Designing a minibinder for UPF0235 protein D6824_04595

The target, UPF0235 protein D6824_04595 from the PVC group: MRVKAVPGASRNAVAGLLGDRLKVRVAAPAEGGKANEAIAALLARRLGVGRRDVQLVEGPTQPRKTFRVEGLSPAEVAARLNIAGPRAPS

The starting binder, 90 residues long: GRRQRRNLRALLDFMRESLALLAEAKRTGRPEAMFREYQRAKAGFIRRMKTDAANAEDAAFNERLLDIADDFGDPINELFWPLIEAVRAQ

Here is the predicted structure of the unmutated complex.
């Protein structure tokens, strides 16, 4: 799961697509891995998987990140995130 | 109302400061420090919008200002991060 992270936002939200990346806003600050944890927790909740099933594998210190999601196919991930929604990125 | 106009002014001031910090990042070659200042300014603005409301109408108005600030923040992040990445590559 390729992500574009926006830390320090007013709330946690999946904010649509930005190219091939899921734009994710989190209220947590960028510092100390807090944004990374908040993103992983948000993804796990939205996907209906355990927190341990979502692992950051690329981009710990930059906004372009990759998370590995265990137990779901890419099609299942896309469906559960509704990223093919009304074709309107936020 | 007077409170709503004041908070709209606060949004405009935050947006102007954000652009000034981006310009300072380019000028000084210290984009990571300026990005941290931007994030502090945004956190202060968010806190003000979440606390400076006398009634439900004020709160709803402030939530709209927060939506605007988050939408504004996305391109600001896009402009900051190439500068940060360039410095990190040195």

The target site combines strand residues K4 to P7, L18, K23, R25 and R64 with loop residues G8 to R11, A30 and T61 to P63. The binder faces it with helices 2 and 3. All structures here are modeled, and every effect on binding is a prediction, not a measurement.

Each step changes the baseline, the best design so far, which stays in place unless a variant beats it.

Problem: Is R36I/D74N predicted to improve binding, or is it a liability?

Solution: It's a large predicted liability. In the baseline, binder R36 on helix 2 grazes target E31, while D74 on helix 3 forms salt bridges with target K23 and R25. The variant has no reliable pose. Losing the acid is a plausible cause, but the changes are not tested separately.

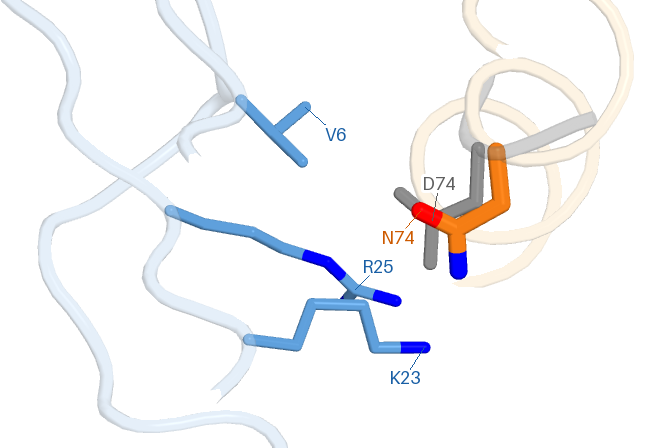
D74N overlaid on the baseline pose near target K23 and R25, with the old side chain gray, the new one orange and target residues blue. Dashes in these pictures mark polar contacts in a single prediction; only those that persist from model to model count as bonds in the text.

Problem: Does D70Q/D71E reduce the binder's predicted affinity for the target?

Solution: Yes, sharply. On helix 3, D70 hydrogen-bonds to target S10, including its backbone, and rests against target R25, with which D71 forms a salt bridge. Both replacements are longer, glutamine also drops a charge, and no convincing complex emerges.

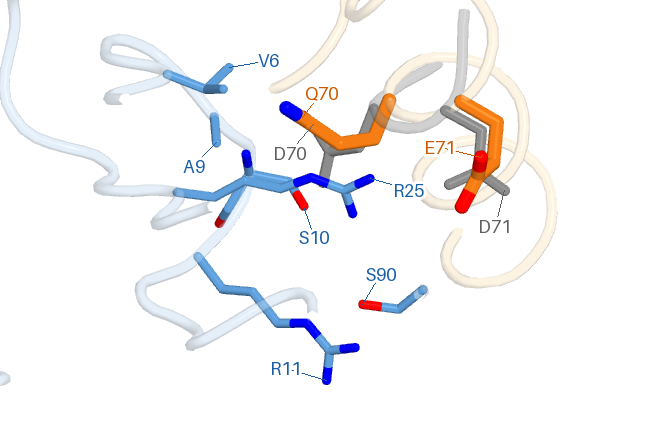
D70Q/D71E overlaid on the baseline pose near target S10, R11 and R25.

Problem: Does Q39D/D70P weaken the modeled interaction between binder and target?

Solution: Yes, it weakens it greatly. Q39 on helix 2 only brushes target P7 and A30. Proline at 70 cannot reproduce aspartate's hydrogen bonds to target S10 and may distort helix 3. Either effect could account for the uncertain pose, though Q39D may contribute.

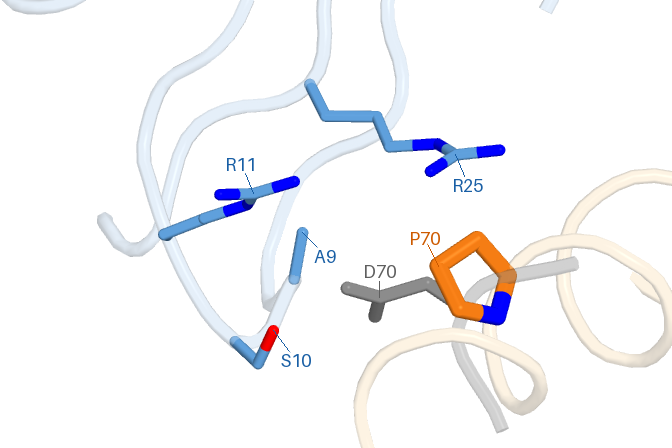
D70P overlaid on the baseline pose near target S10 and R25.

Problem: Is the D67S/R88L variant predicted to be the better binder?

Solution: No, it is predicted worse. On helix 3, D67 lightly touches target R11, and R88 hydrogen-bonds to the backbone of target T61. Serine removes a negative charge and leucine's side chain cannot hydrogen-bond, but without a dependable pose the cause stays open.

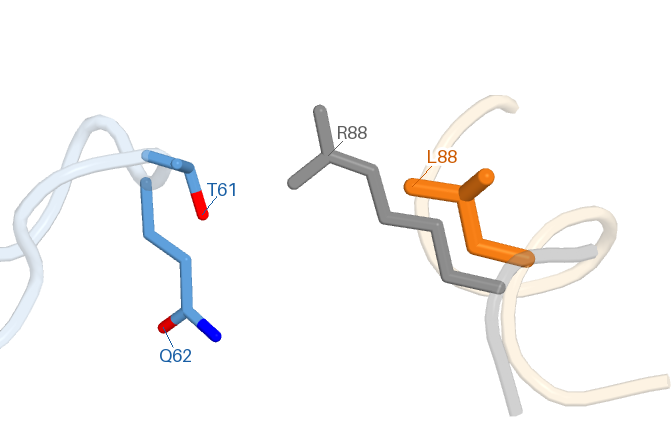
R88L beside target T61 and Q62.

Problem: Is Q39N/D71P expected to improve binding, or is it a liability?

Solution: Neither; it's predicted to be about neutral. N39 makes no lasting target contact, and P71 lies against target R25 in place of the salt bridge. Binder D70 gains packing on target S10, while E78 loses its salt bridge to target K4 and W81 its contact with target Q62. The charge at 71 appears dispensable.

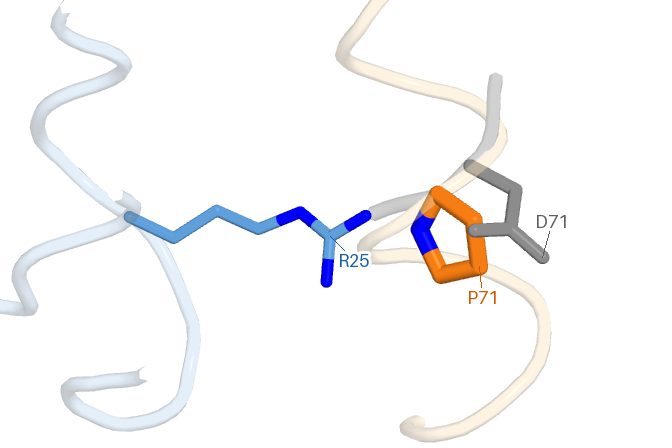
D71P beside target R25.

Problem: Does E78K reduce the binder's computed affinity?

Solution: Yes, by a wide margin. E78 on helix 3 pairs with target K4 and packs against target L18. Lysine would put one positive charge beside another, and that repulsion probably explains why the variant finds no clear pose.

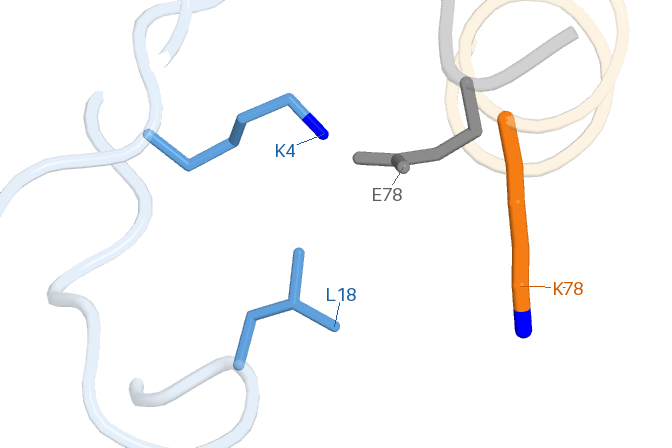
E78K beside target K4 and L18.

Problem: Does L66S/D74W weaken the predicted interaction?

Solution: Yes, severely. L66 on helix 3 sits against target S10, and serine offers less surface for that contact. Tryptophan at 74 puts a bulky neutral ring where an acid paired with target K23 and R25. The pose becomes unreliable, and either change could be responsible.

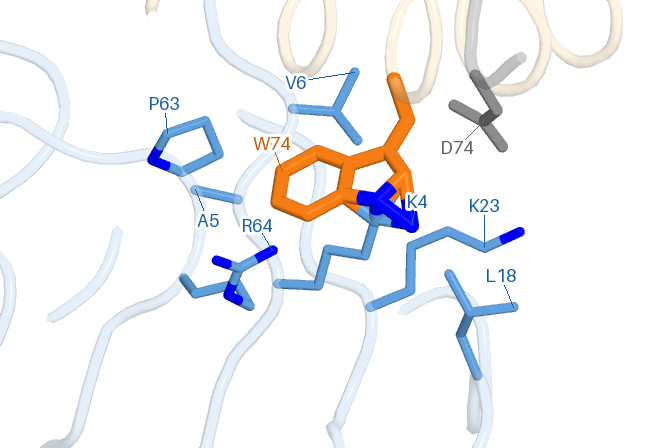
D74W among target K4, V6, L18 and K23.

Problem: Is the K42H variant predicted to be the better binder?

Solution: No, it is predicted worse. At this helix 2 position, lysine and histidine both skim target G8 and A9. Farther away, target R64 switches its salt bridge from binder E85 to E78. These contacts do not clearly explain the decline.

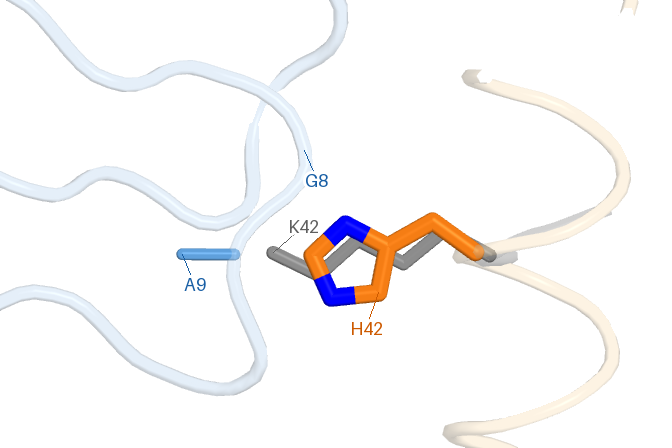
K42H beside target G8 and A9.

Problem: Is D70Q alone predicted to improve binding, or is it a liability?

Solution: It's a major predicted liability. This change suffices to lose a credible pose, even with D71 intact. Glutamine can hydrogen-bond, so the fit against target S10 and R25 likely depends on aspartate's short reach, its charge, or both.

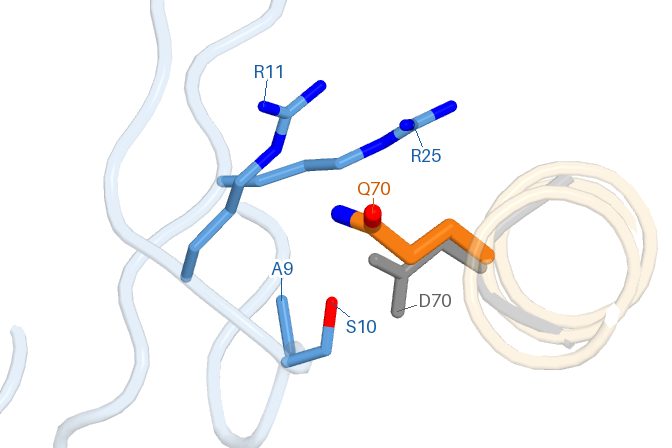
D70Q overlaid on the baseline pose near target S10 and R25.

Problem: Does E85D reduce the binder's predicted affinity?

Solution: No, it raises it. Near the end of helix 3, both acids form a salt bridge with target R64. The shorter aspartate may hold that pairing with less flexibility, although the contacts themselves show no difference. E85D joins the baseline.

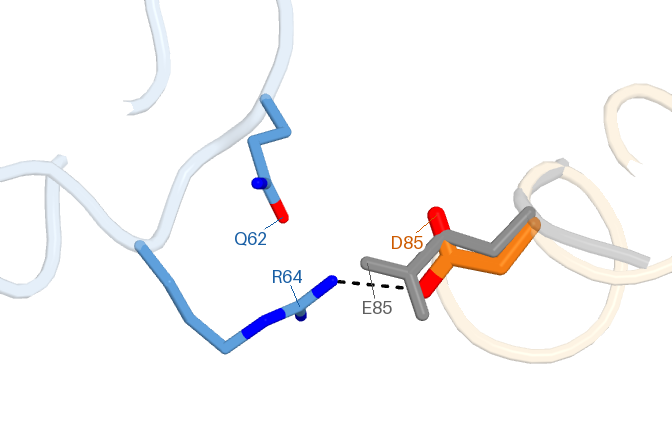
E85D beside target Q62 and R64.

Problem: Does D67W weaken the modeled interaction?

Solution: Yes, it weakens it drastically. In the updated baseline, binder D67 forms a salt bridge with target R11. Tryptophan removes the charge and adds bulk beside that loop, either of which could explain the lack of a trustworthy pose.

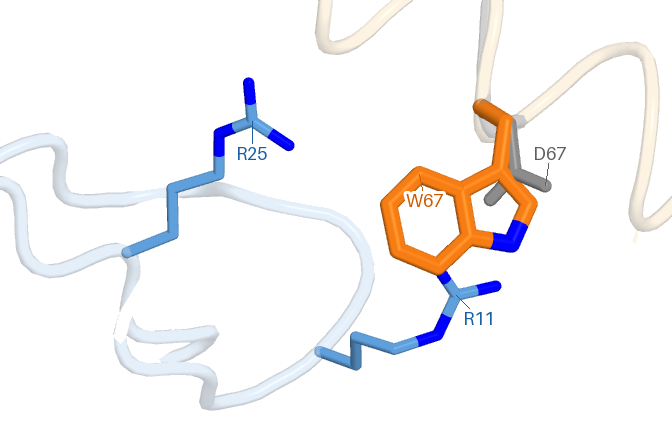
D67W overlaid on the baseline pose near target R11 and R25.

Problem: Is the D71L variant predicted to be the better binder?

Solution: No, it is predicted comparable. Leucine gives up the salt bridge and only grazes target R25. As with proline earlier, little changes overall, perhaps because binder D74 still supplies R25 with an acidic partner.

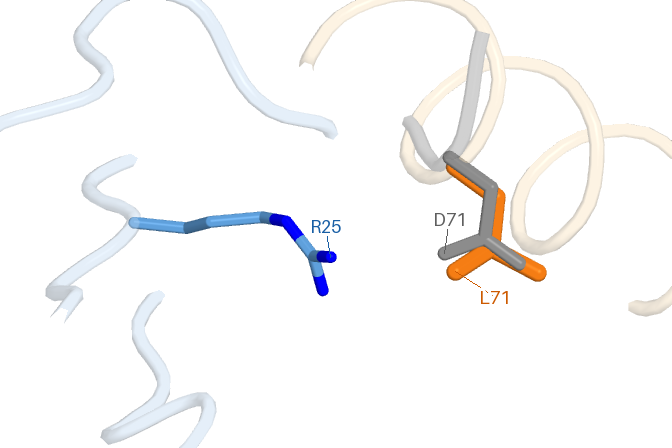
D71L beside target R25.

Problem: Is D70E/D71E expected to improve binding, or is it a liability?

Solution: It's a large predicted liability. Baseline D70 nestles against target A9 and R25 and hydrogen-bonds to S10, while D71 pairs with R25. Both charges survive, yet no firm pose does. Since 71 tolerates other residues, extra length at 70 is the likelier cause.

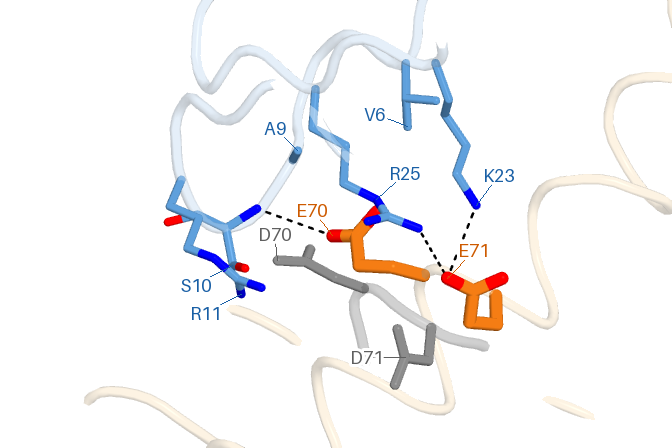
D70E/D71E beside target A9, S10 and R25.

Problem: Does K42R reduce the binder's computed affinity?

Solution: Yes, it reduces it. Where lysine only brushes target G8 and A9, arginine hydrogen-bonds to the G8 backbone. The contacts leave the loss unexplained, and they show that an added bond need not mean a better design.

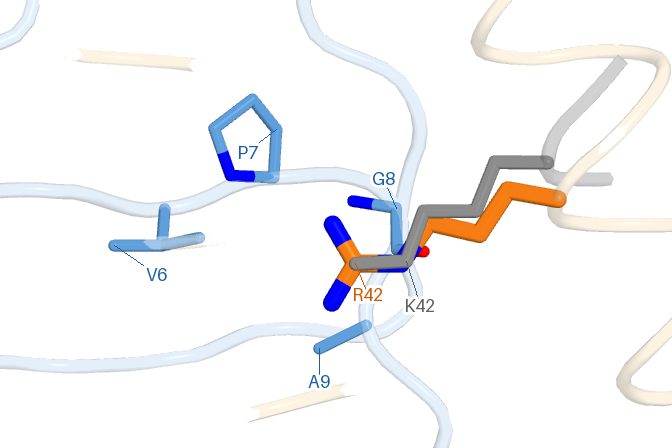
K42R beside target P7, G8 and A9.

Problem: Does D71E/N77Q weaken the predicted interaction?

Solution: No, the modeled interaction tightens greatly. E71 trades the salt bridge for a faint touch on target R25. On helix 3, N77 just reaches target V6, whereas the longer Q77 hydrogen-bonds to the backbone of target A5. That bond to a strand is a plausible source of the gain, but neither change is tested alone. Both join E85D in the baseline.

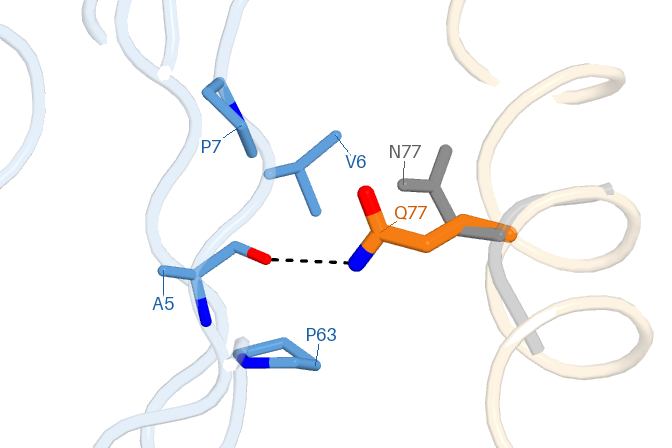
N77Q beside target A5 and V6.

Problem: Is the I46F/D70S variant predicted to be the better binder?

Solution: No, it is predicted far worse. I46 on helix 2 fits against target A9 and S10, where phenylalanine may be too large. Serine at 70 lacks the carboxylate that bonds to S10. The pose is uncertain, and the two effects cannot be separated.

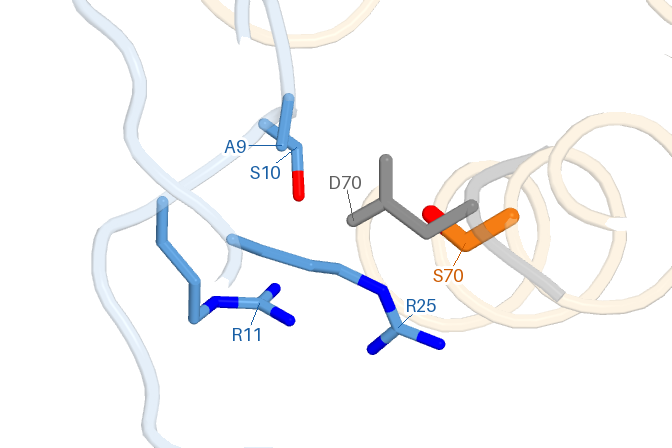
D70S overlaid on the baseline pose near target S10 and R25.

Problem: Is D70N/D74Q predicted to improve binding, or is it a liability?

Solution: It's a severe predicted liability. Neutral amides replace the acids facing target S10, K23 and R25, and no well-defined complex results. Asparagine keeps roughly aspartate's shape, which suggests that charge matters at one or both positions.

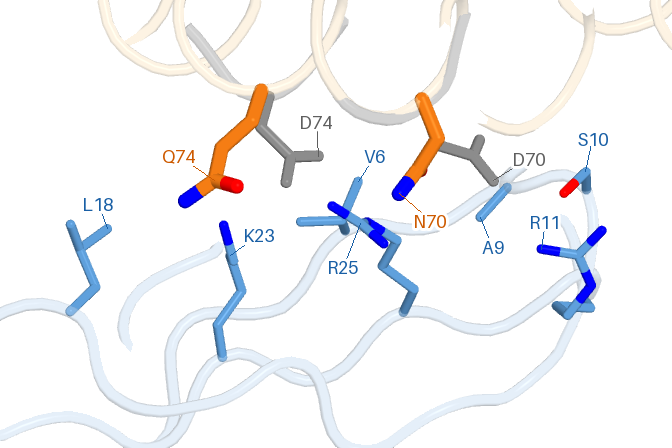
D70N/D74Q overlaid on the baseline pose near target S10, K23 and R25.

Problem: Does W81Y reduce the binder's predicted affinity?

Solution: Yes, steeply. W81 on helix 3 lies across target Q62 and P63, but tyrosine keeps only the P63 contact. Binder R88 also loses its hydrogen bond to the backbone of target T61. The smaller ring probably covers too little of this loop.

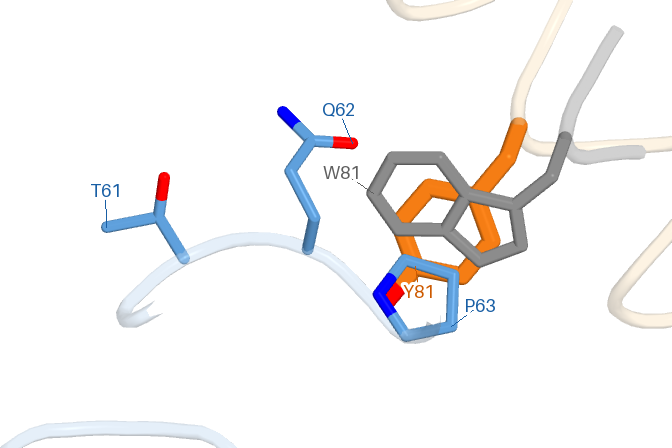
W81Y beside target T61, Q62 and P63.

Problem: Does W81D weaken the modeled interaction?

Solution: Yes, it weakens it greatly. Aspartate abandons target Q62 and P63 for a salt bridge with target K4. Binder Q39 gains a hydrogen bond to the backbone of target P7, and Q77 settles against target V6. These additions apparently cannot replace tryptophan's broad packing surface.

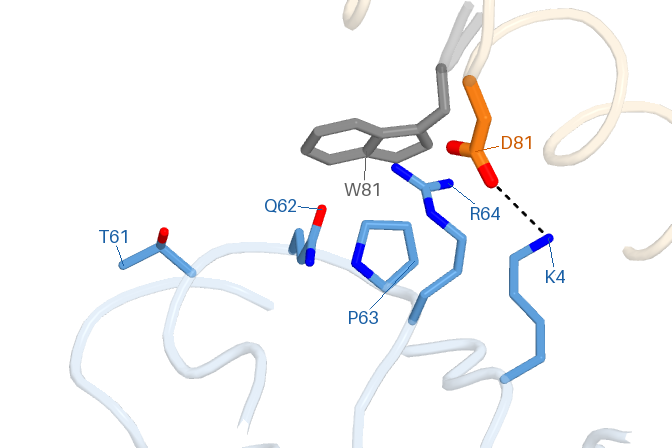
W81D among target K4, Q62 and P63.

The best design carries D71E/N77Q/E85D. It has a confidently modeled interface and is predicted to bind far better than the starting binder.

Final sequence: GRRQRRNLRALLDFMRESLALLAEAKRTGRPEAMFREYQRAKAGFIRRMKTDAANAEDAAFNERLLDIADEFGDPIQELFWPLIDAVRAQ

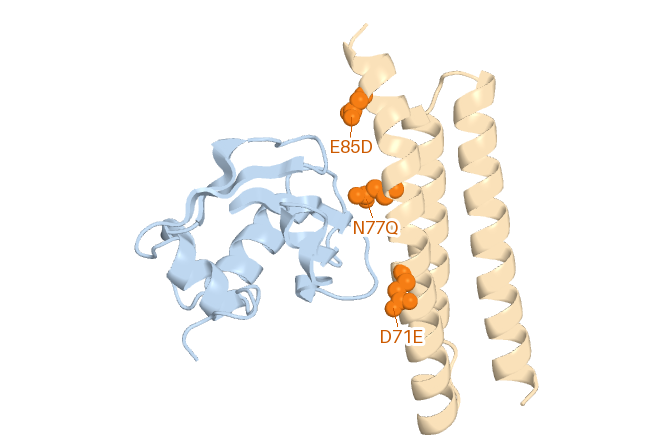
The final complex, with the target pale blue, the binder pale orange and side chains that differ from the start as orange spheres.

For this target, the predictions favor a helix 3 that offers acids to the site's basic residues. Binder D74 meets target K23 and R25, E78 meets K4, and E63 and D67 meet R11. Opposite target R64, aspartate is preferred to glutamate at binder position 85. Position 71 is permissive, and its salt bridge appears optional.

The predictions also favor aspartate at 70 against target S10 and tryptophan at 81 over target Q62 and P63. Glutamine at 77, introduced together with E71, reaches the backbone of target A5. Binder I46, K50 and L66 surround target S10, and R88 bonds to target T61, though none is tested alone.

The changes to avoid, on these predictions, are replacing binder D70, shrinking W81, reversing the charge at 78, putting tryptophan at 67, and swapping K42 for histidine or arginine. Removing the acid at 74 also looks risky, although that evidence comes only from paired changes.